# Mutational analysis of a minibinder against a ProQ/FinO family protein

The target was a ProQ/FinO family protein from *Aggregatibacter actinomycetemcomitans*.

Target sequence: MKKFSQYKNAEALAQARKENRALLEGFFGKVIDYENPKPLKIGFLDDIANEAKRLNLPFTKTFFRKSIKEYTMRINYLKALSKGGARYNIEGEPCGEISELEINNAKDRIAVIRKKKNKNKNC

Starting binder sequence: SFFFFGFGDDGDAFLFALALFMNEEDKEYLLFLFNFKQALSSIIEELEKKGSSLSKKQKELLEVLKRMRQEVKFMMEEFLKEMAEEAAKAQQQ

Nothing was measured at the bench, and all structures and effects on binding described here were computed.

## 1. D26E/F79H

The starting binder served as the first working design. Its D26, in helix 2, had no steady target contact, and F79, in helix 3, only grazed target Q6. With D26E/F79H, predicted binding deteriorated. Neither new residue engaged the target, but the pose shifted: binder F32 lost target P58, F36 lost target L57, and A39 moved from target N56 to P58. The mutated residues' own contacts did not explain the decline.

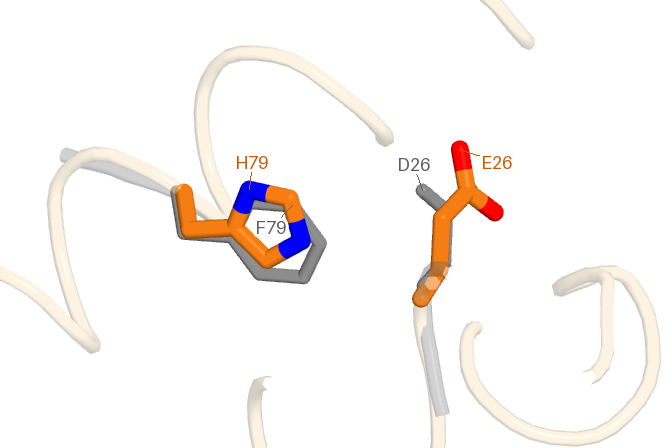
D26E/F79H, with the old binder laid onto the new pose and no target residue close enough to draw; close-ups show old side chains in gray, new ones in orange and target residues in blue. Dashes in these pictures mark polar contacts in a single prediction; the discussion ignores those that don't recur across predictions.

## 2. D26N/L40E/K57G/E86D

Binder L40, in helix 2, packed against target L57, and binder K57, in helix 3, against target E25. D26 and E86 had no steady partners. The change was predicted to hurt binding severely, and no reliable pose emerged. A carboxylate beside a leucine would be costly to bury, and glycine tends to destabilize helices, so either could have contributed.

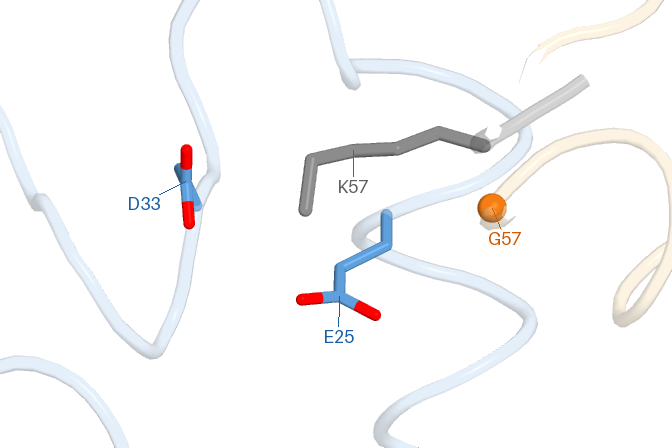
Binder K57G with target E25 and D33.

## 3. F32E/E85A

Binder F32, in helix 2, lay against target Y7 and P58, while E85 made no lasting contact. This mutant was expected to bind less tightly than the working design. Neither E32 nor A85 held a target contact, and binder A39 and L40 now met target P58. Losing an aromatic ring from between a tyrosine and a proline seemed the likelier cause, since glutamate offers little comparable nonpolar surface.

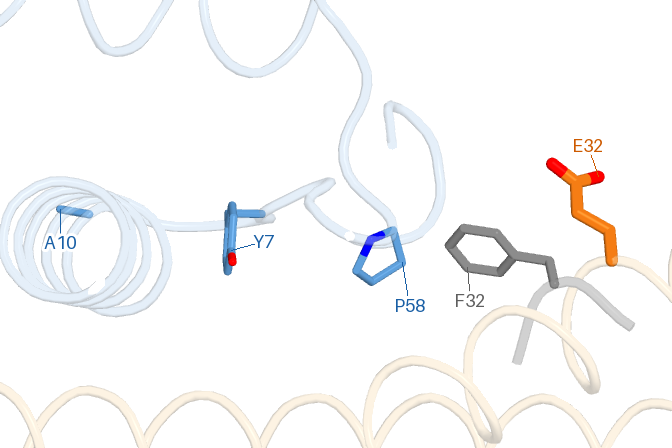
Binder F32E with target Y7, A10 and P58.

## 4. Y29N/F32L/F36L/F79M

These mutations replaced aromatic binder residues. Y29 had touched target Q6 and Y7, F32 touched Y7 and P58, F36 covered the target's L57–F59 loop segment, and F79 brushed Q6. Modelled binding declined relative to the working design. In the shifted pose, L36 retained only target P58, and the other new side chains had no steady contact. The smaller replacements probably could not span the surface that the rings had covered.

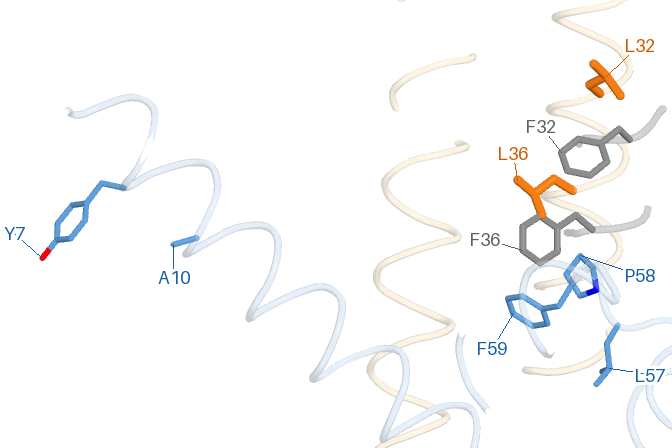
Binder F36L and F32L with target Y7, A10, L57, P58 and F59.

## 5. F32I/V64I

Binder F32 contacted target Y7 and P58, and V64, in helix 3, sat against target E19 and L23. The F32I/V64I change did considerable harm to predicted binding, and the complex could not be modelled with confidence. Although both positions stayed hydrophobic, isoleucine lacks the flat face of phenylalanine and is bulkier than valine. A poor fit at either site was plausible.

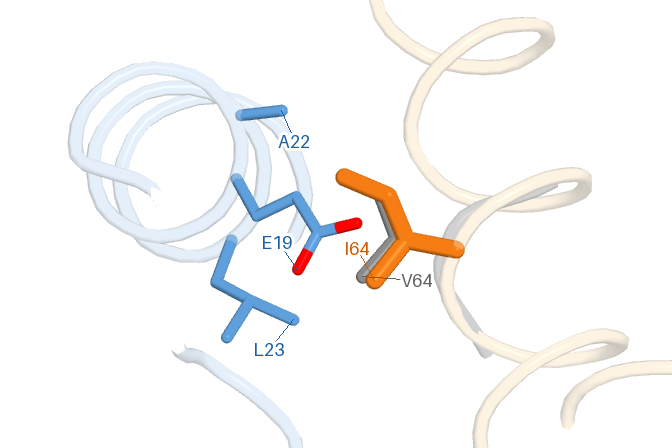
Binder V64I with target E19, A22 and L23.

## 6. F32W/K57F

Here binder F32, beside target Y7 and P58, was enlarged, and binder K57, beside target E25, became aromatic. The mutant was predicted to bind far less tightly than the working design and had no dependable pose. Tryptophan may have been too large for its site, and phenylalanine removed a positive charge next to an acidic residue. The two effects could not be separated.

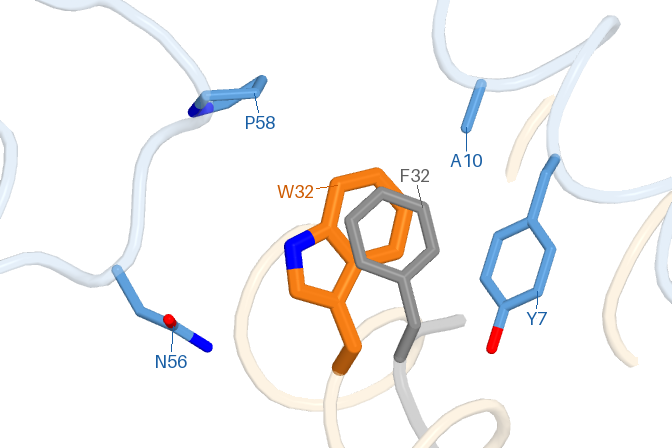
Binder F32W with target Y7, A10, N56 and P58.

## 7. D26H/A39W/K57H/L61V

Binder L61, in helix 3, nestled against L23, G26 and F27 of a target helix. Binder A39 touched target N56, K57 touched target E25, and D26 had no steady partner. Computed binding fell sharply, leaving no credible pose. Valine may have been too short to fill the space over target G26, although the much larger side chain at binder position 39 was another candidate.

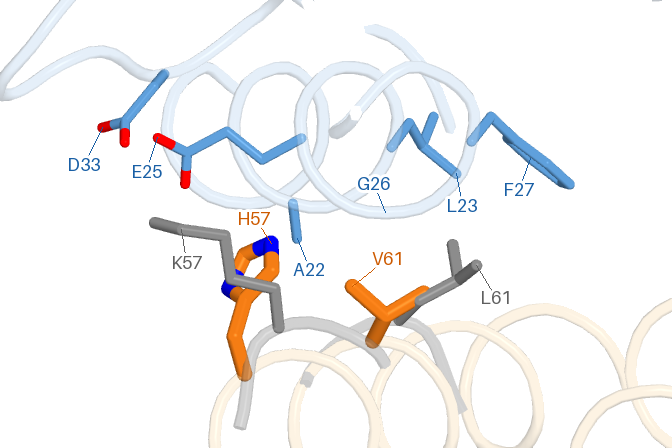
Binder K57H and L61V, laid onto the earlier design's pose, with target A22, L23, E25, G26, F27 and D33.

## 8. L61I/E71R

Binder L61 rested on target L23, G26 and F27, and E71, further along helix 3, on target L13. The change was predicted to be very damaging to binding, and the binder could not be placed reliably. Isoleucine matches leucine in size but branches nearer the backbone, which suggested that shape mattered at position 61. The charge reversal at position 71 could equally have been responsible.

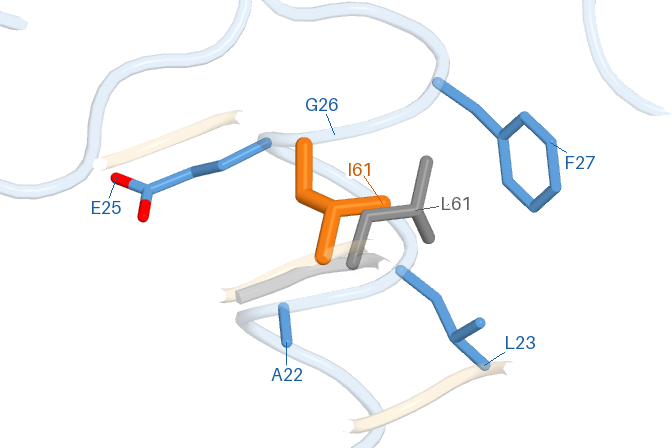
Binder L61I, laid onto the earlier design's pose, with target A22, L23, E25, G26 and F27.

## 9. L15V/F36Y/A39K/I43H

In the binder's helix 2, F36 contacted target L57, P58 and F59, A39 contacted target N56, and I43 contacted target F27 and L57. L15, in helix 1, had no steady target contact. This mutant was expected to bind more tightly and became the working design, with all four mutations carried forward.

The pose shifted. Binder H43 kept the packing of the isoleucine and added hydrogen bonds to the backbone of target L55 and N56. Binder K39 reached target N56 and P58, and L40 also gained P58. Y36 retained only P58, F32 lost it, and V15 remained out of contact. Histidine plausibly suited this boundary between a hydrophobic patch and exposed backbone, since its ring can both pack and hydrogen-bond, but its contribution was not isolated.

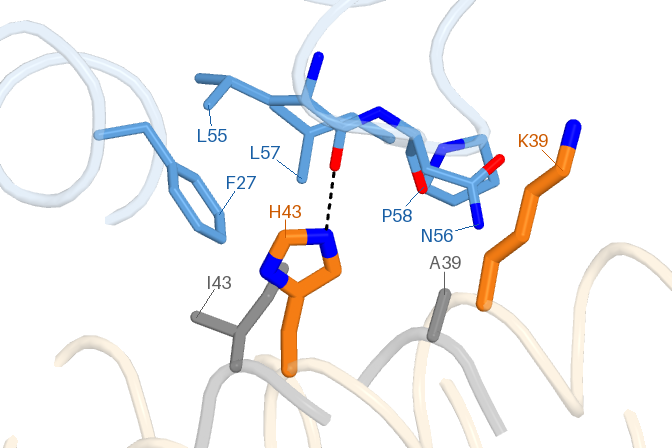
Binder I43H and A39K with target F27, L55, N56, L57 and P58.

## 10. Y36S/E60A

Binder Y36 packed against target P58, whereas E60, in helix 3, only skimmed target A22. Predicted binding worsened relative to the new working design. A60 touched A22 just as lightly, but S36 scarcely reached P58. Aromatic rings pack well against proline, so losing that contact was the more likely explanation.

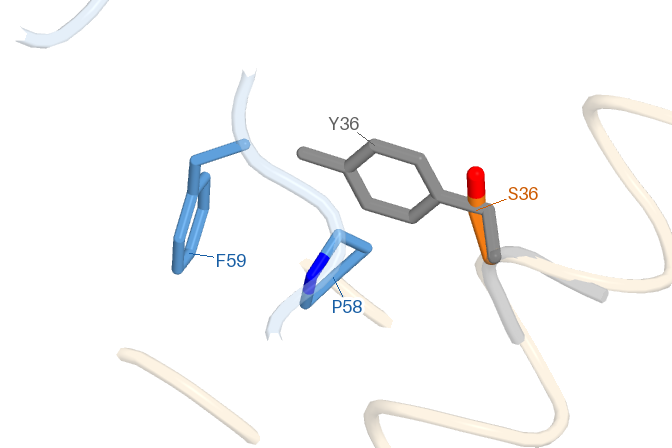
Binder Y36S with target P58 and F59.

## 11. Y29F/Y36Q/K39Y/M68H

Binder Y29 no longer had a steady contact in the working design. Y36 and K39 shared target P58, K39 also touched target N56, and M68, in helix 3, lay on target L23 and F59. The change hurt modelled binding badly, and no trustworthy pose was found. Polar residues at positions 36 and 68 may have matched their nonpolar partners poorly, with histidine also lacking the flexibility of methionine.

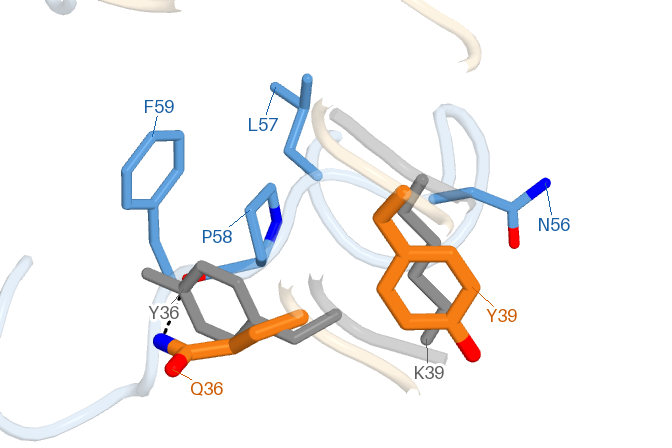
Binder K39Y and Y36Q with target N56, L57, P58 and F59.

## 12. Y36L/H43L/V64A/E82Q

Binder H43 packed on target F27 and L57 while hydrogen-bonding to the backbone of L55 and N56. Y36 touched target P58, V64 touched target E19 and L23, and E82 had no steady partner. The mutant was predicted to bind much less tightly than the working design.

In an altered pose, L36 and A64 kept their partners, Q82 grazed target F4, and binder K57 gained a salt bridge to target D33. L43, however, retained only target F27. Leucine's side chain cannot hydrogen-bond, so the result was consistent with an anchoring role for the histidine, though the smaller residues at 36 and 64 may also have counted.

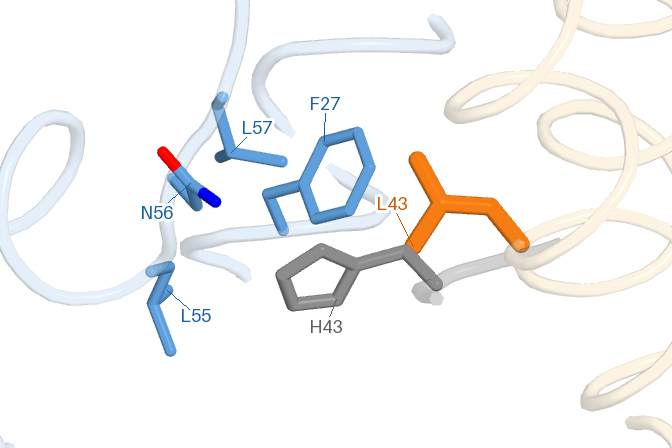
Binder H43L with target F27, L55, N56 and L57.

## 13. Y29F/K39T/K57W/E60I

Binder K39 contacted target N56 and P58, K57 formed a salt bridge with target E25, E60 brushed target A22, and Y29 lacked a steady contact. Computed binding deteriorated against the working design.

The binder settled differently, with W57 on target K18 and R21, I60 on target E19 and A22, and F32 on target N56–P58. F29 found no partner. T39 hydrogen-bonded to the backbone of target L55, but binder H43 lost its backbone hydrogen bonds. The new packing apparently did not compensate for those bonds and the lost salt bridge.

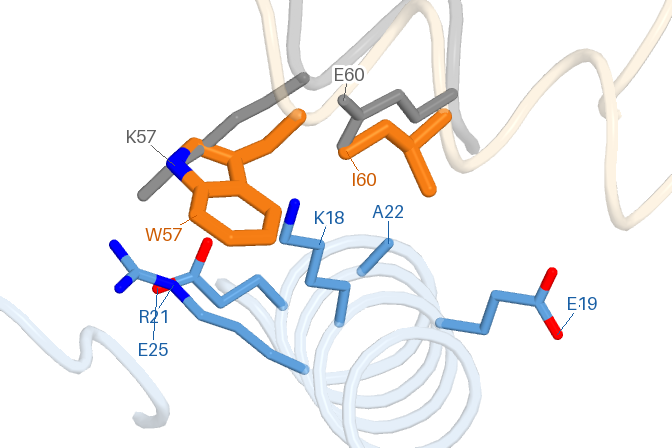
Binder K57W and E60I, with the old binder laid onto the new pose, and target K18, E19, R21, A22 and E25.

## 14. Y36W/K57H/L61F/L65V

Binder L61 and L65, a turn apart, both contacted target F27, and L61 also covered L23 and G26. Y36 lay on target P58, and K57 paired with target E25. The change was expected to impair binding heavily and gave no reliable pose. Enlarging one leucine while shortening the other may have spoiled the fit around F27, and histidine, being mostly uncharged, would pair weakly with E25.

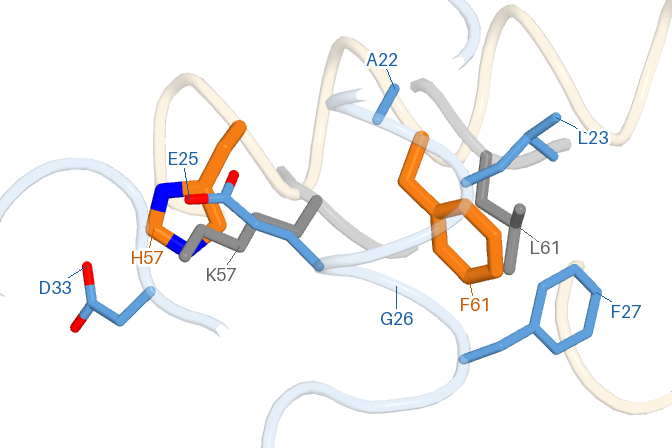
Binder L61F and K57H with target A22, L23, E25, G26, F27 and D33.

## 15. Y36W/L61D/R67F/M68K

Binder Y36 touched target P58, L61 touched target L23, G26 and F27, and M68 touched target L23 and F59. R67, in helix 3, formed a salt bridge with target E19. This mutant was predicted to bind far more weakly, and its placement was uncertain. It put charges against nonpolar surface and a nonpolar ring beside a charge, probably a mismatch on both counts.

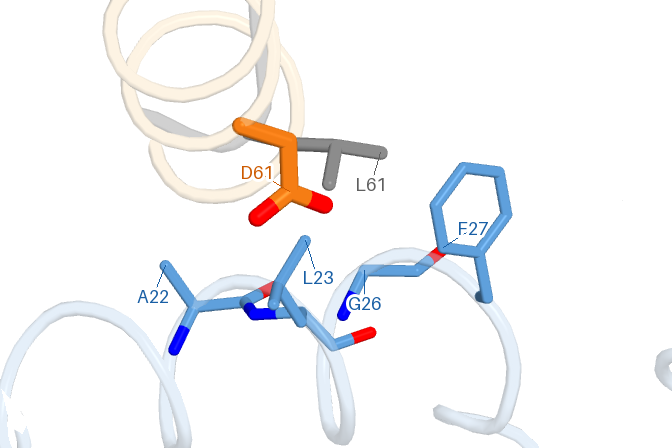
Binder L61D, laid onto the earlier design's pose, with target A22, L23, G26 and F27.

## 16. K39Q/R67N

Binder K39 lay against target N56 and P58, and R67 both packed on and ion-paired with target E19. Modelled binding dropped relative to the working design. Q39 preserved the lysine's packing and added a hydrogen bond to N56, and binder V64 gained target A22, but N67 had no steady contact. This pointed to the loss of the arginine, since asparagine is neutral and was probably too short to reach E19.

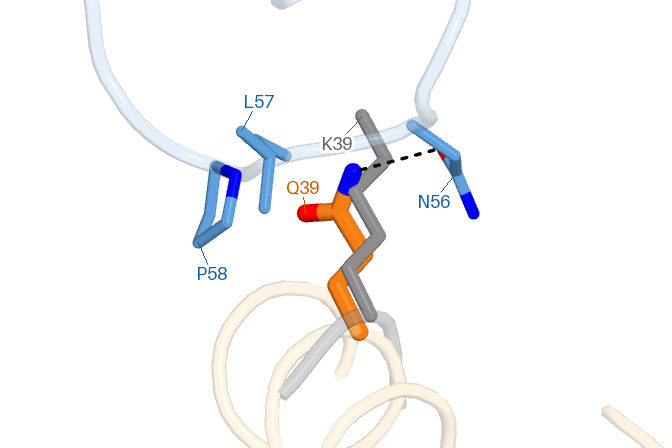
Binder K39Q with target N56, L57 and P58.

## 17. Y36L/L61Y

This mutant exchanged the binder's tyrosine on target P58 with its leucine on target L23, G26 and F27. The swap was predicted to hurt binding greatly, and no convincing pose resulted. Tyrosine may have been too bulky to sit so close to the target helix, although leucine at position 36 had also appeared only in mutants with weaker predicted binding.

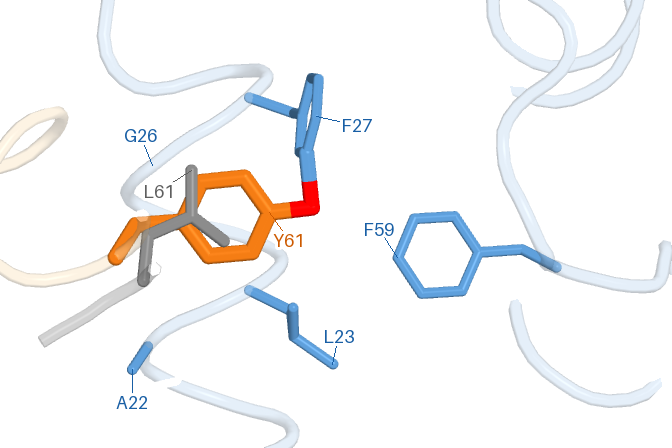
Binder L61Y with target A22, L23, G26, F27 and F59.

## 18. Y29I/E60K

Binder Y29, in helix 2, had no steady contact, and E60, in helix 3, only grazed target A22. The mutant was expected to bind more tightly than the working design, and both mutations were kept.

In a shifted pose, I29 packed against K3, F4 and Y7 of the target's N-terminal helix. Binder D26 gained a salt bridge to target K3, and F32 met target F4 and K8. The compact isoleucine may have let these helices approach more closely. K60 still only grazed A22, but its charge might have suited the nearby target E19 and E25, so neither mutation could be credited alone.

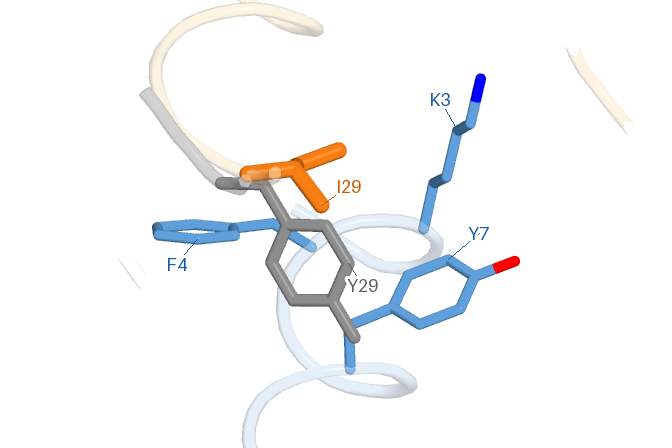
Binder Y29I, with the old binder laid onto the new pose, and target K3, F4 and Y7.

## The final design and the target's preferences

Mutant 18 was the best design overall, differing from the start by L15V/Y29I/F36Y/A39K/I43H/E60K. Its predicted binding was far better than that of the starting binder, and its interface was modelled with confidence.

Final binder sequence: SFFFFGFGDDGDAFVFALALFMNEEDKEILLFLFNYKQKLSSHIEELEKKGSSLSKKQKKLLEVLKRMRQEVKFMMEEFLKEMAEEAAKAQQQ

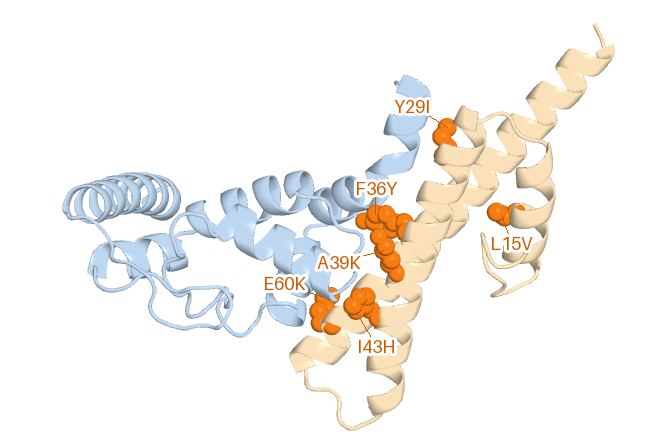
The whole final complex, with the target in pale blue, the binder in pale orange and side chains that differ from the start as orange spheres.

The predictions favored a closely fitted nonpolar center on binder helix 3, with L61, V64, L65 and M68 covering target L23, G26, F27 and F59. Every mutant that replaced L61 had much weaker predicted binding, though each carried other mutations. Long charged side chains suited the margins, where binder R67 paired with target E19, E71 with target R17, and K57 lay beside target E25.

Along helix 2, the models favored a side chain that could both pack and hydrogen-bond at position 43, as histidine did at the target's L55–L57 segment. They also favored a long side chain at 39 and tyrosine at 36, which in the final complex packed on target A10 and P58 and hydrogen-bonded to E11. The target's N-terminal helix accommodated nonpolar binder residues at 29, 32, 33 and 79, with an acid at 26 facing target K3.

As far as these combined mutations allowed a judgment, the predictions argued against placing charges on the nonpolar center, reshaping position 61, replacing F32, and giving up either the hydrogen bonds of H43 or the salt bridge of R67.